Side-chain swaps in a nanobody designed against Immunity protein 8

The target is Immunity protein 8 from Paenibacillaceae, or possibly one domain of it: MLVIKALTKIFEDWGDDIDDFYITYHVDISPKEINGASDLFSFELISPRRLERMVGQGDIIIGRGHIITGDFNEKKLEETLRHIINKCSDGDINKANHNLSKYFRWEMDE

The starting binder is a nanobody, numbered sequentially along its chain: QVQLQESGGGLVQAGGSLRLSCAASGNSISNFVVGWYRQAPGKEREFVAGIGGDGTNYADSVKGRFTISRDNAKNTVYLQMNSLKPEDTAVYYCAAVDPRRQGFYWGQGTQVTVSS

Predicted complex (target, then binder):
């Protein structure tokens, strides 16, 4: 069973209002029984207001690795992450990491 | 593609300072989120510091002692490490993430050893 070993904000960018944010996270994921050998994934938490401004200024954002939410709520984020990670779980760690890479940017992406 | 090369590691006495560099080649990392991680023997990999755009973030264990910075003209990210302690001994790795174009890159690491 996969668990979160660490969830870290690498970078936070906040506008003037609480609904204007773009935060880069790293999440360390491994089977519960494994220590010292996690896989690192990266994702962004982005508000719709920030997303609209970025694409309106001509940015093209490839959607993998982005979680879009109207308000910053770290408890809801963690619940969502656990749900995704549980759905991606597999007895074969390589399959699990491949499943996770469909949602998050995996450190071993080729 | 981006290649990252760490440098600046070495042996230093407790209380001393080191500056680590993470030099990028192959493409600009000015728009990337760049972080430093460290790993000591027998321990889990630990986030140290991160930089993106104009903002930074630090692990609690290094706040006030370490400073991350970026020089876009040199395509390089730095980690200034002051007031070093024996527990800072580790291999230090830089990682760069391109959130818009799906890149995730690691350097090979540089050893930092702090003697008492």
């Amino acid at each position: 069973m996969l668990v979160i070993k660490a969830l870290t904000k690498i970078f936070e960018d906040w506008g003037d209002d609480i609904d204007d944010f773009y935060i880069t996270y790293h999440v360390d994921i491994s089977p519960k029984e494994i220590n010292g050998a996690s896989d690192l994934f990266s994702f962004e938490l982005i508000s719709p207001r920030r997303l609209e401004r970025m694409v309106g200024q001509g940015d093209i954002i490839i959607g993998r690795g982005h979680i879009i939410t109207g308000d910053f709520n770290e408890k809801k984020l963690e619940e969502t992450l656990r749900h995704i990670i549980n759905k991606c779980s597999d007895g074969d760690i390589n399959k699990a990491n491949h499943n996770l890479s469909k949602y998050f940017r995996w450190e071993m992406d080729e | 593609q981006v290649q990252l090369q760490e440098s600046g590691g070495g042996l230093v006495q407790a209380g001393g300072s080191l500056r680590l560099s993470c030099a990028a080649s192959g493409n600009s990392i000015s728009n990337f989120v760049v972080g430093w991680y460290r790993q000591a023997p027998g321990k889990e990999r630990e986030f140290v510091a991160g930089i993106g755009g104009d903002g930074t973030n630090y692990a609690d264990s290094v706040k006030g002692r370490f400073t991350i910075s970026r020089d876009n003209a040199k395509n390089t990210v730095y980690l200034q490490m002051n007031s070093l302690k024996p527990e800072d001994t580790a291999v230090y790795y830089c990682a760069a993430v391109d959130p818009r174009r799906q890149g995730f890159y690691w350097g090979q690491g540089t050893q930092v050893t702090v003697s008492s």

All structures and outcomes here are computed rather than measured, with binding predicted from how a model scores the interface.

Round 1 makes the CDR2 swap N57->Y, which scores below the starting design. N57 forms a hydrogen bond with the backbone of target K9, and with tyrosine the model finds no reliable binding arrangement. The rigid ring may fit poorly against this strand. The starting sequence remains the working design.

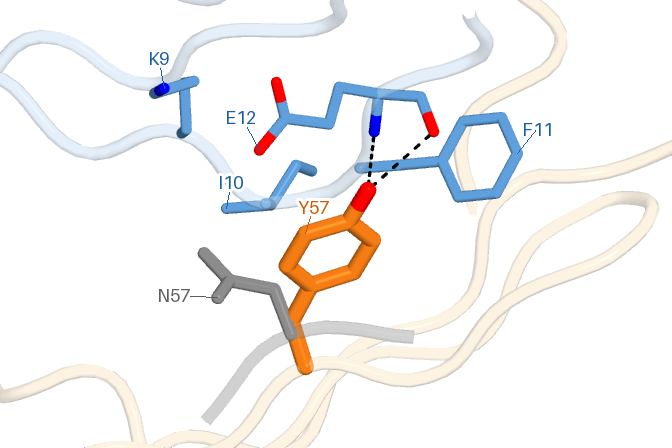
N57->Y beside target K9, I10, F11 and E12, with the old side chain in gray, the new one in orange and target residues in blue. Throughout, dashed lines are the polar contacts of just the one model drawn; a bond that most other predictions lack is treated as absent in the text.

In round 2, R100->G in CDR3 is predicted to impair binding. R100 makes a salt bridge with target D59, whereas the glycine variant cannot be placed with confidence. Losing the charge pair and loosening the loop are both plausible causes, and R100 stays.

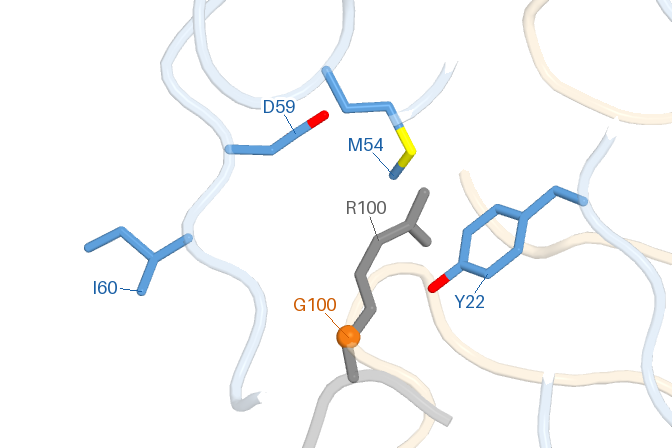
R100->G near target Y22, M54, D59 and I60.

Round 3 tries V33->Y in CDR1, and the variant is inferior by the score. Valine rests against target I10, F11 and T24. The tyrosine complex is too uncertain to interpret, though a large ring may crowd a site that suits a compact side chain. The swap is dropped.

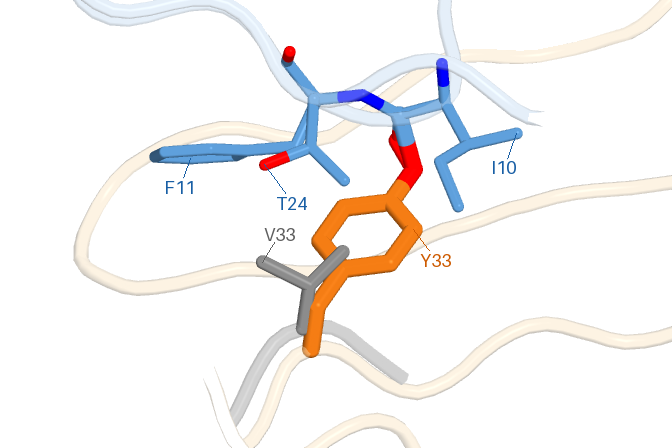
V33->Y with target I10, F11 and T24.

The neighbouring swap V34->N, in round 4, gives a predicted loss and is discarded. V34 has no persistent contact with the target, yet the asparagine variant has no dependable binding mode. Contacts do not explain this, but a polar group here might unsettle the nanobody's own fold.

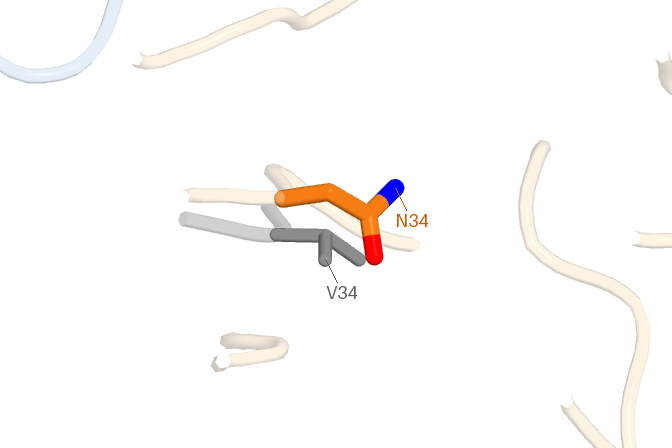
V34->N, with no target residue close enough to be drawn.

Round 5 introduces G35->S at the end of CDR1, for a large predicted gain. Glycine makes no lasting target contact, while serine reaches target I10. Framework residue R45 also gains a hydrogen bond to the backbone of target S38. The small side chain may fill a gap and help seat the nanobody against the strands. S35 enters the working design.

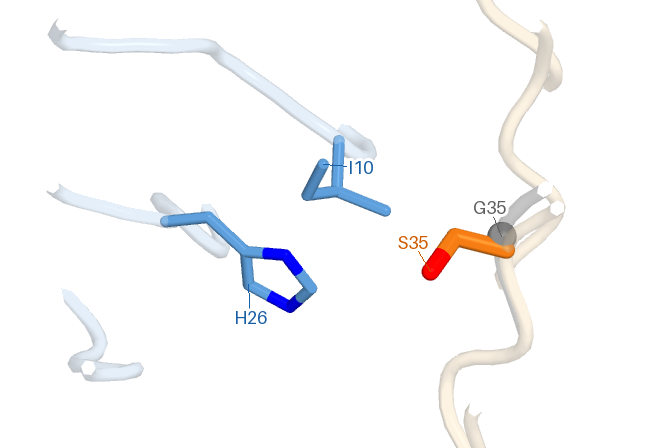
G35->S with target I10 and H26.

With G53->W in CDR2, round 6 scores above the working design. Glycine only grazes target F11, but tryptophan lies against F11 and Y22 and forms a hydrogen bond with target D13. The indole offers both a broad face for the aromatic residues and an NH for the carboxylate, which apparently outweighs the new proximity of binder D54 to the like-charged D13. W53 is carried forward.

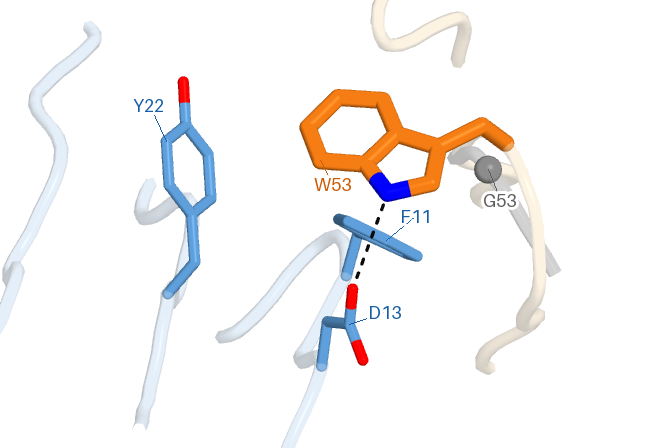
G53->W with target F11, D13 and Y22.

In round 7, V97->D in CDR3 is predicted to improve binding. Valine simply touches target S42 and R105, whereas aspartate makes a hydrogen bond with S42 and a salt bridge with R105. Binder F104 meanwhile trades contact with target F41 for contact with H26. The acidic target E44 is close to the new charge, but the polar pairings seem to more than offset that repulsion. D97 is kept.

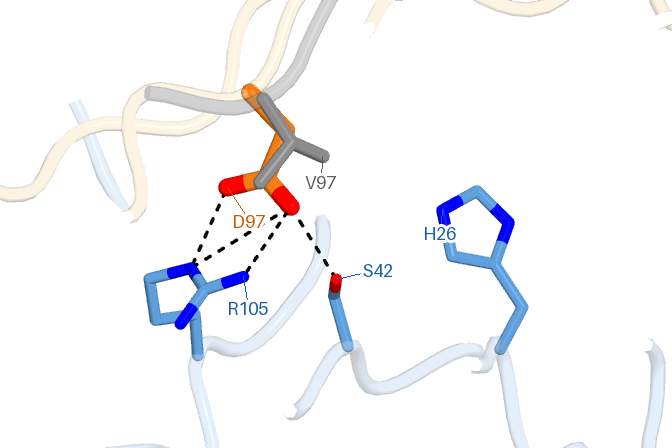
V97->D with target H26, S42 and R105.

Round 8 tests the reversal S35->G, which is less likely to bind, by the model. In the working design serine lightly brushes target I10 and H26, and glycine gives up these contacts. Although binder D97 gains a hydrogen bond to H26, the result suggests that filling this small space still matters. S35 stays.

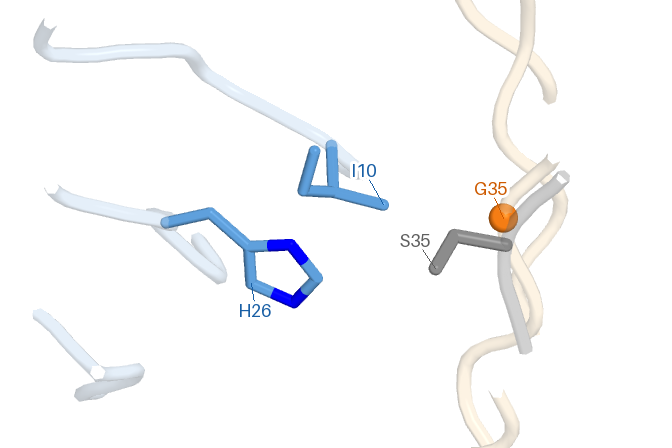
S35->G with target I10 and H26.

The CDR3 swap Q102->S, in round 9, scores about level with the working design. Glutamine forms hydrogen bonds with the backbone of target I62 and R64 and with the R64 side chain, and it also lies against target R105. Serine only skims R64 and R105. The contacts do not explain why so much can go at so little cost. Q102 remains in the working design.

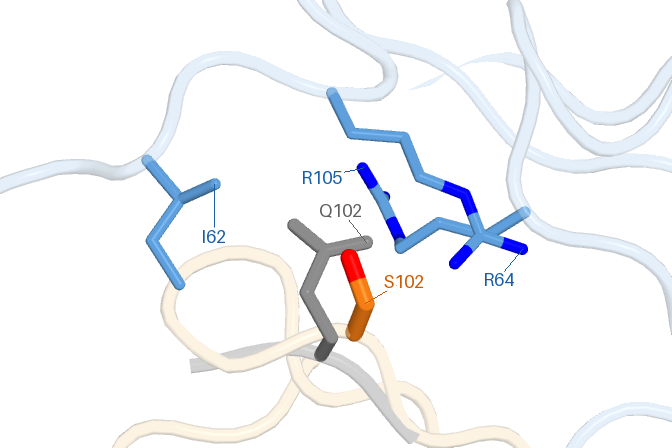
Q102->S with target I62, R64 and R105.

Round 10 combines V33->A/Y105->N, and the pair is inferior by the score. Alanine keeps valine's contact with target F11 but loses I10 and T24, while binder S35 settles against I10. In CDR3, asparagine gives up the contact that Y105 makes with target E110. Both swaps remove contact surface, so the loss cannot be assigned to either, and neither is kept.

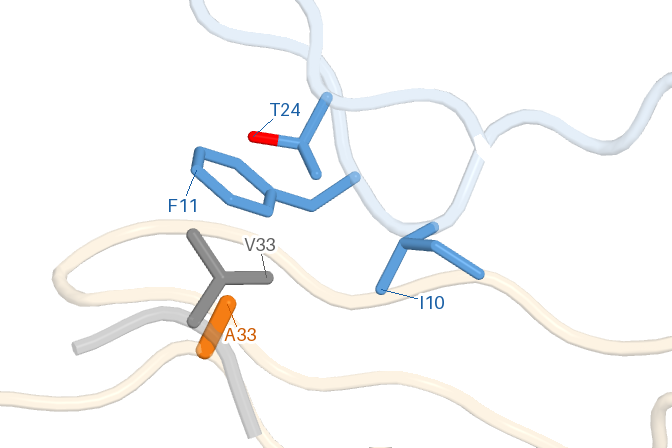
V33->A with target I10, F11 and T24.

Round 11 pairs V33->E/N57->L, with essentially no predicted change. Glutamate loses target I10, keeps F11 and T24, and adds hydrogen bonds to Y22 and T24, but it sits near the like charge of target E44. Leucine exchanges the hydrogen bond to the K9 backbone for contact along target K9, I10, F11 and E12. Gains and costs may cancel, or both swaps may be neutral. The working design is unchanged.

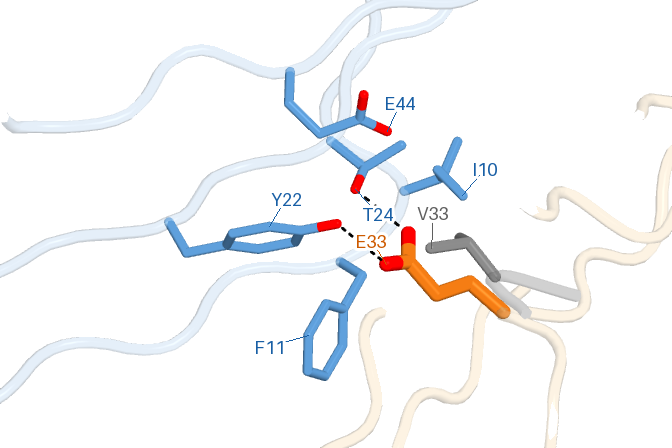
V33->E with target I10, F11, Y22, T24 and E44.

In round 12, the CDR3 pair P99->F/Q102->S is superior by the score. Proline touches target E44, whereas phenylalanine reaches a hydrophobic patch formed by target Y22, M54 and I61. S102 lacks glutamine's contact with target I62 but now forms hydrogen bonds with the backbone and side chain of R64, and binder D97 gains a hydrogen bond to target H26. Since Q102->S alone makes little difference in round 9, F99 is the likelier source of the gain, although the two may cooperate. Both are carried forward.

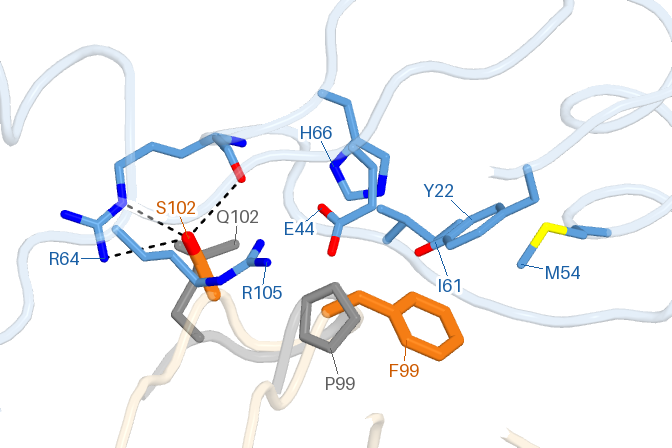
P99->F/Q102->S with target Y22, E44, M54, I61, R64, H66 and R105.

Round 13 follows with F99->K, which scores far below the working design. Lysine loses target M54 and I61 and only just reaches Y22. Further along the loop, R100 loses a main-chain hydrogen bond with target I62, and S102 loses its bond to the R64 backbone. A charged, flexible side chain appears ill suited to this patch, where the ring may also anchor the rest of CDR3. F99 is retained.

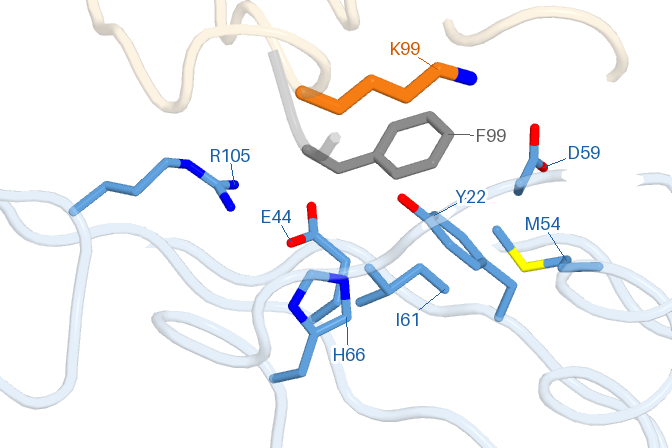
F99->K among target Y22, E44, M54, D59, I61, H66 and R105.

W53->N, in round 14, is predicted to impair binding. Asparagine keeps only a faint contact with target F11, losing Y22 and the hydrogen bond to D13. Hydrogen bonds from binder D97 to target H26 and from S102 to the R64 backbone also disappear. As with the original glycine, the side chain seems too small to span this site, so W53 stays.

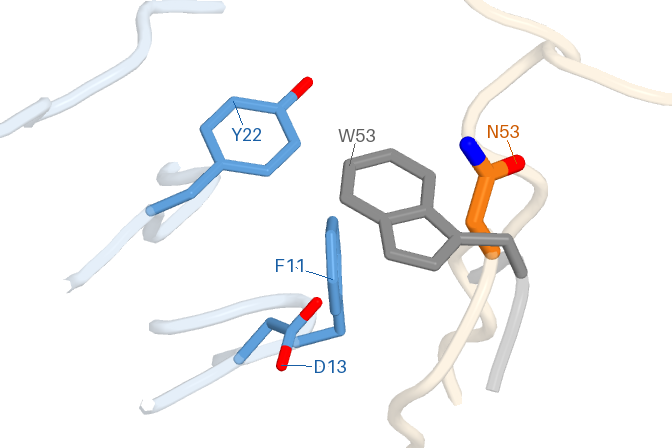
W53->N with target F11, D13 and Y22.

Round 15 makes the swap D97->Q and produces a large predicted loss. Glutamine preserves the hydrogen bonds to target H26 and S42 and removes the repulsion with target E44, but it cannot form the salt bridge with R105. Binder R45 also loses its salt bridge with target D28, and S102 loses backbone bonding with R64. Hydrogen bonding alone thus seems insufficient, though the extra length may also count against glutamine. D97 is kept.

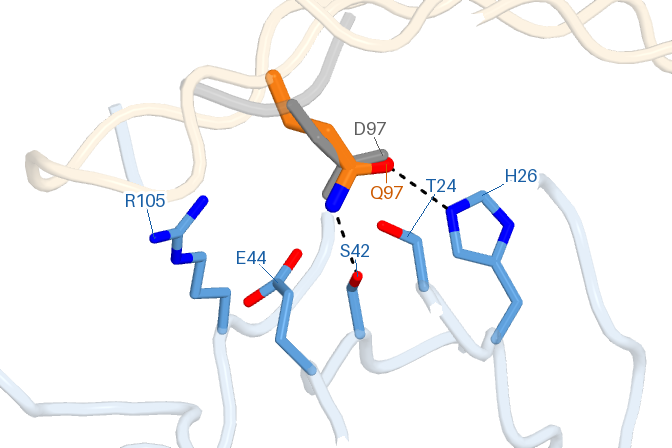
D97->Q with target T24, H26, S42, E44 and R105.

In round 16, V33->S leaves the nanobody less likely to bind, by the model. Like alanine, serine holds on to target F11 but no longer reaches I10 or T24. Binder S35 rests against I10 instead, and W53 loses its hydrogen bond to target D13. The site probably needs more bulk than serine offers, though less than tyrosine. V33 remains.

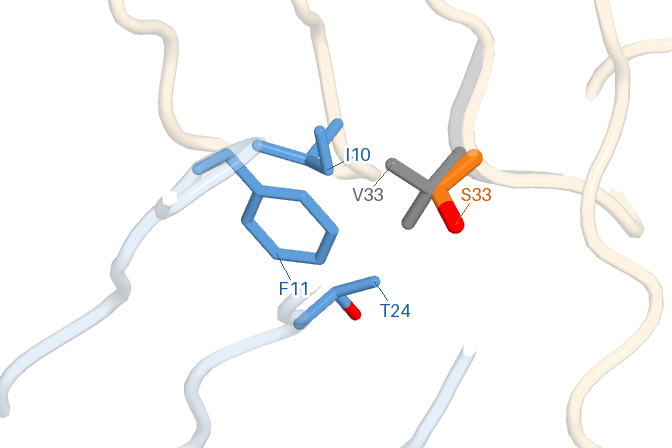
V33->S with target I10, F11 and T24.

Round 17 tries D97->P, which is far inferior by the score and is set aside. Proline merely touches target S42, without the hydrogen bonds to H26 and S42 or the salt bridge to R105. Binder F99 loses target M54, and R100 and S102 lose bonds to the backbone of I62 and R64. The missing charge is shared with the glutamine variant, and proline may additionally distort the base of CDR3.

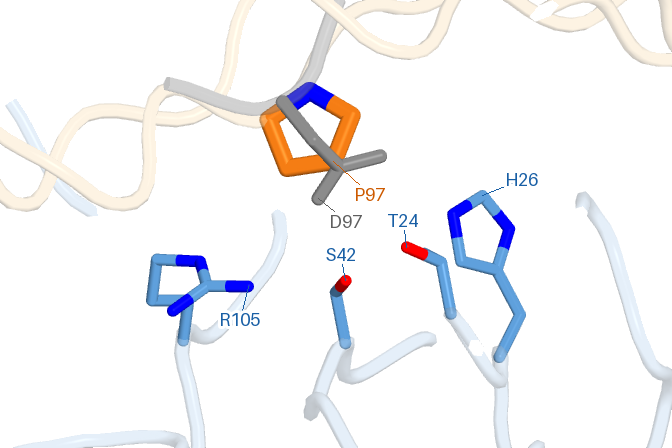
D97->P with target T24, H26, S42 and R105.

In round 18, the CDR2 swap G52->M scores below the working design. Glycine scarcely meets target F11, while methionine lies against both F11 and Y22. However, binder V33 loses F11, and W53 loses its contact and hydrogen bond with target D13. Methionine appears to compete for surface that its neighbours already use, and G52 is retained.

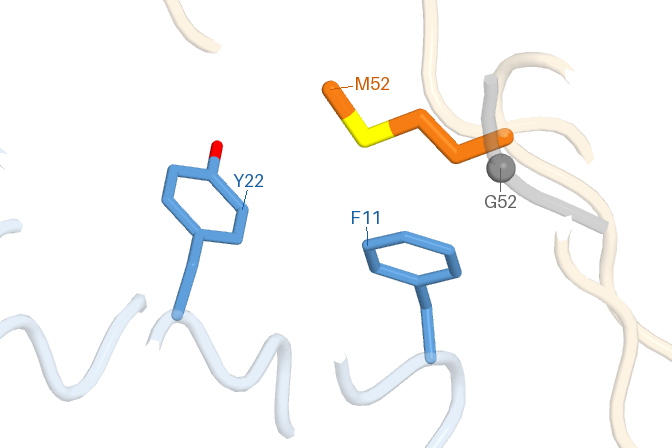
G52->M with target F11 and Y22.

The best design overall is the one from round 12, carrying G35->S/G53->W/V97->D/P99->F/Q102->S. It scores far above the starting design, and its interface is modelled with confidence. Its sequence is: QVQLQESGGGLVQAGGSLRLSCAASGNSISNFVVSWYRQAPGKEREFVAGIGWDGTNYADSVKGRFTISRDNAKNTVYLQMNSLKPEDTAVYYCAADDFRRSGFYWGQGTQVTVSS

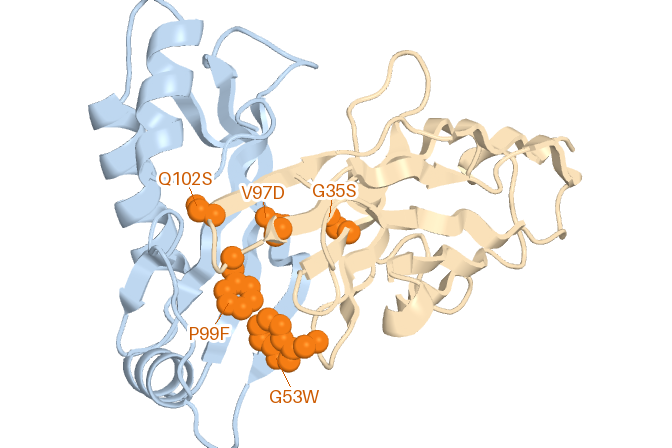
The final complex, with the target in pale blue, the binder in pale orange and side chains that differ from the start as orange spheres.

Against this target, the predictions favor aromatic side chains on either side of target Y22: tryptophan at binder position 53, reaching F11 and D13, and phenylalanine at 99, reaching M54 and I61. They favor a short acidic residue at 97, paired with target R105 and hydrogen-bonded to H26 and S42, and arginine at 100 opposite target D59. Near target I10, compact side chains do well, with valine at 33 and serine at 35. Position 102 accepts glutamine or serine, and glutamate at 33 is tolerated in combination with leucine at 57. Binder Y37, R45, F47, F104 and W106 cover target T8, I10, H26, D28, L40 and E107, but they are never swapped, so their preferences are untested.

The predictions argue against tyrosine at 33 or 57, serine at 33, asparagine at 34 or 53, glycine at 35 or 100, and lysine at 99. They also disfavor adding bulk at 52, beside the tryptophan. The largest predicted losses come from replacing the charge at 97 or the ring at 99, both of which also disturb CDR3's hold on the target backbone around I62 and R64.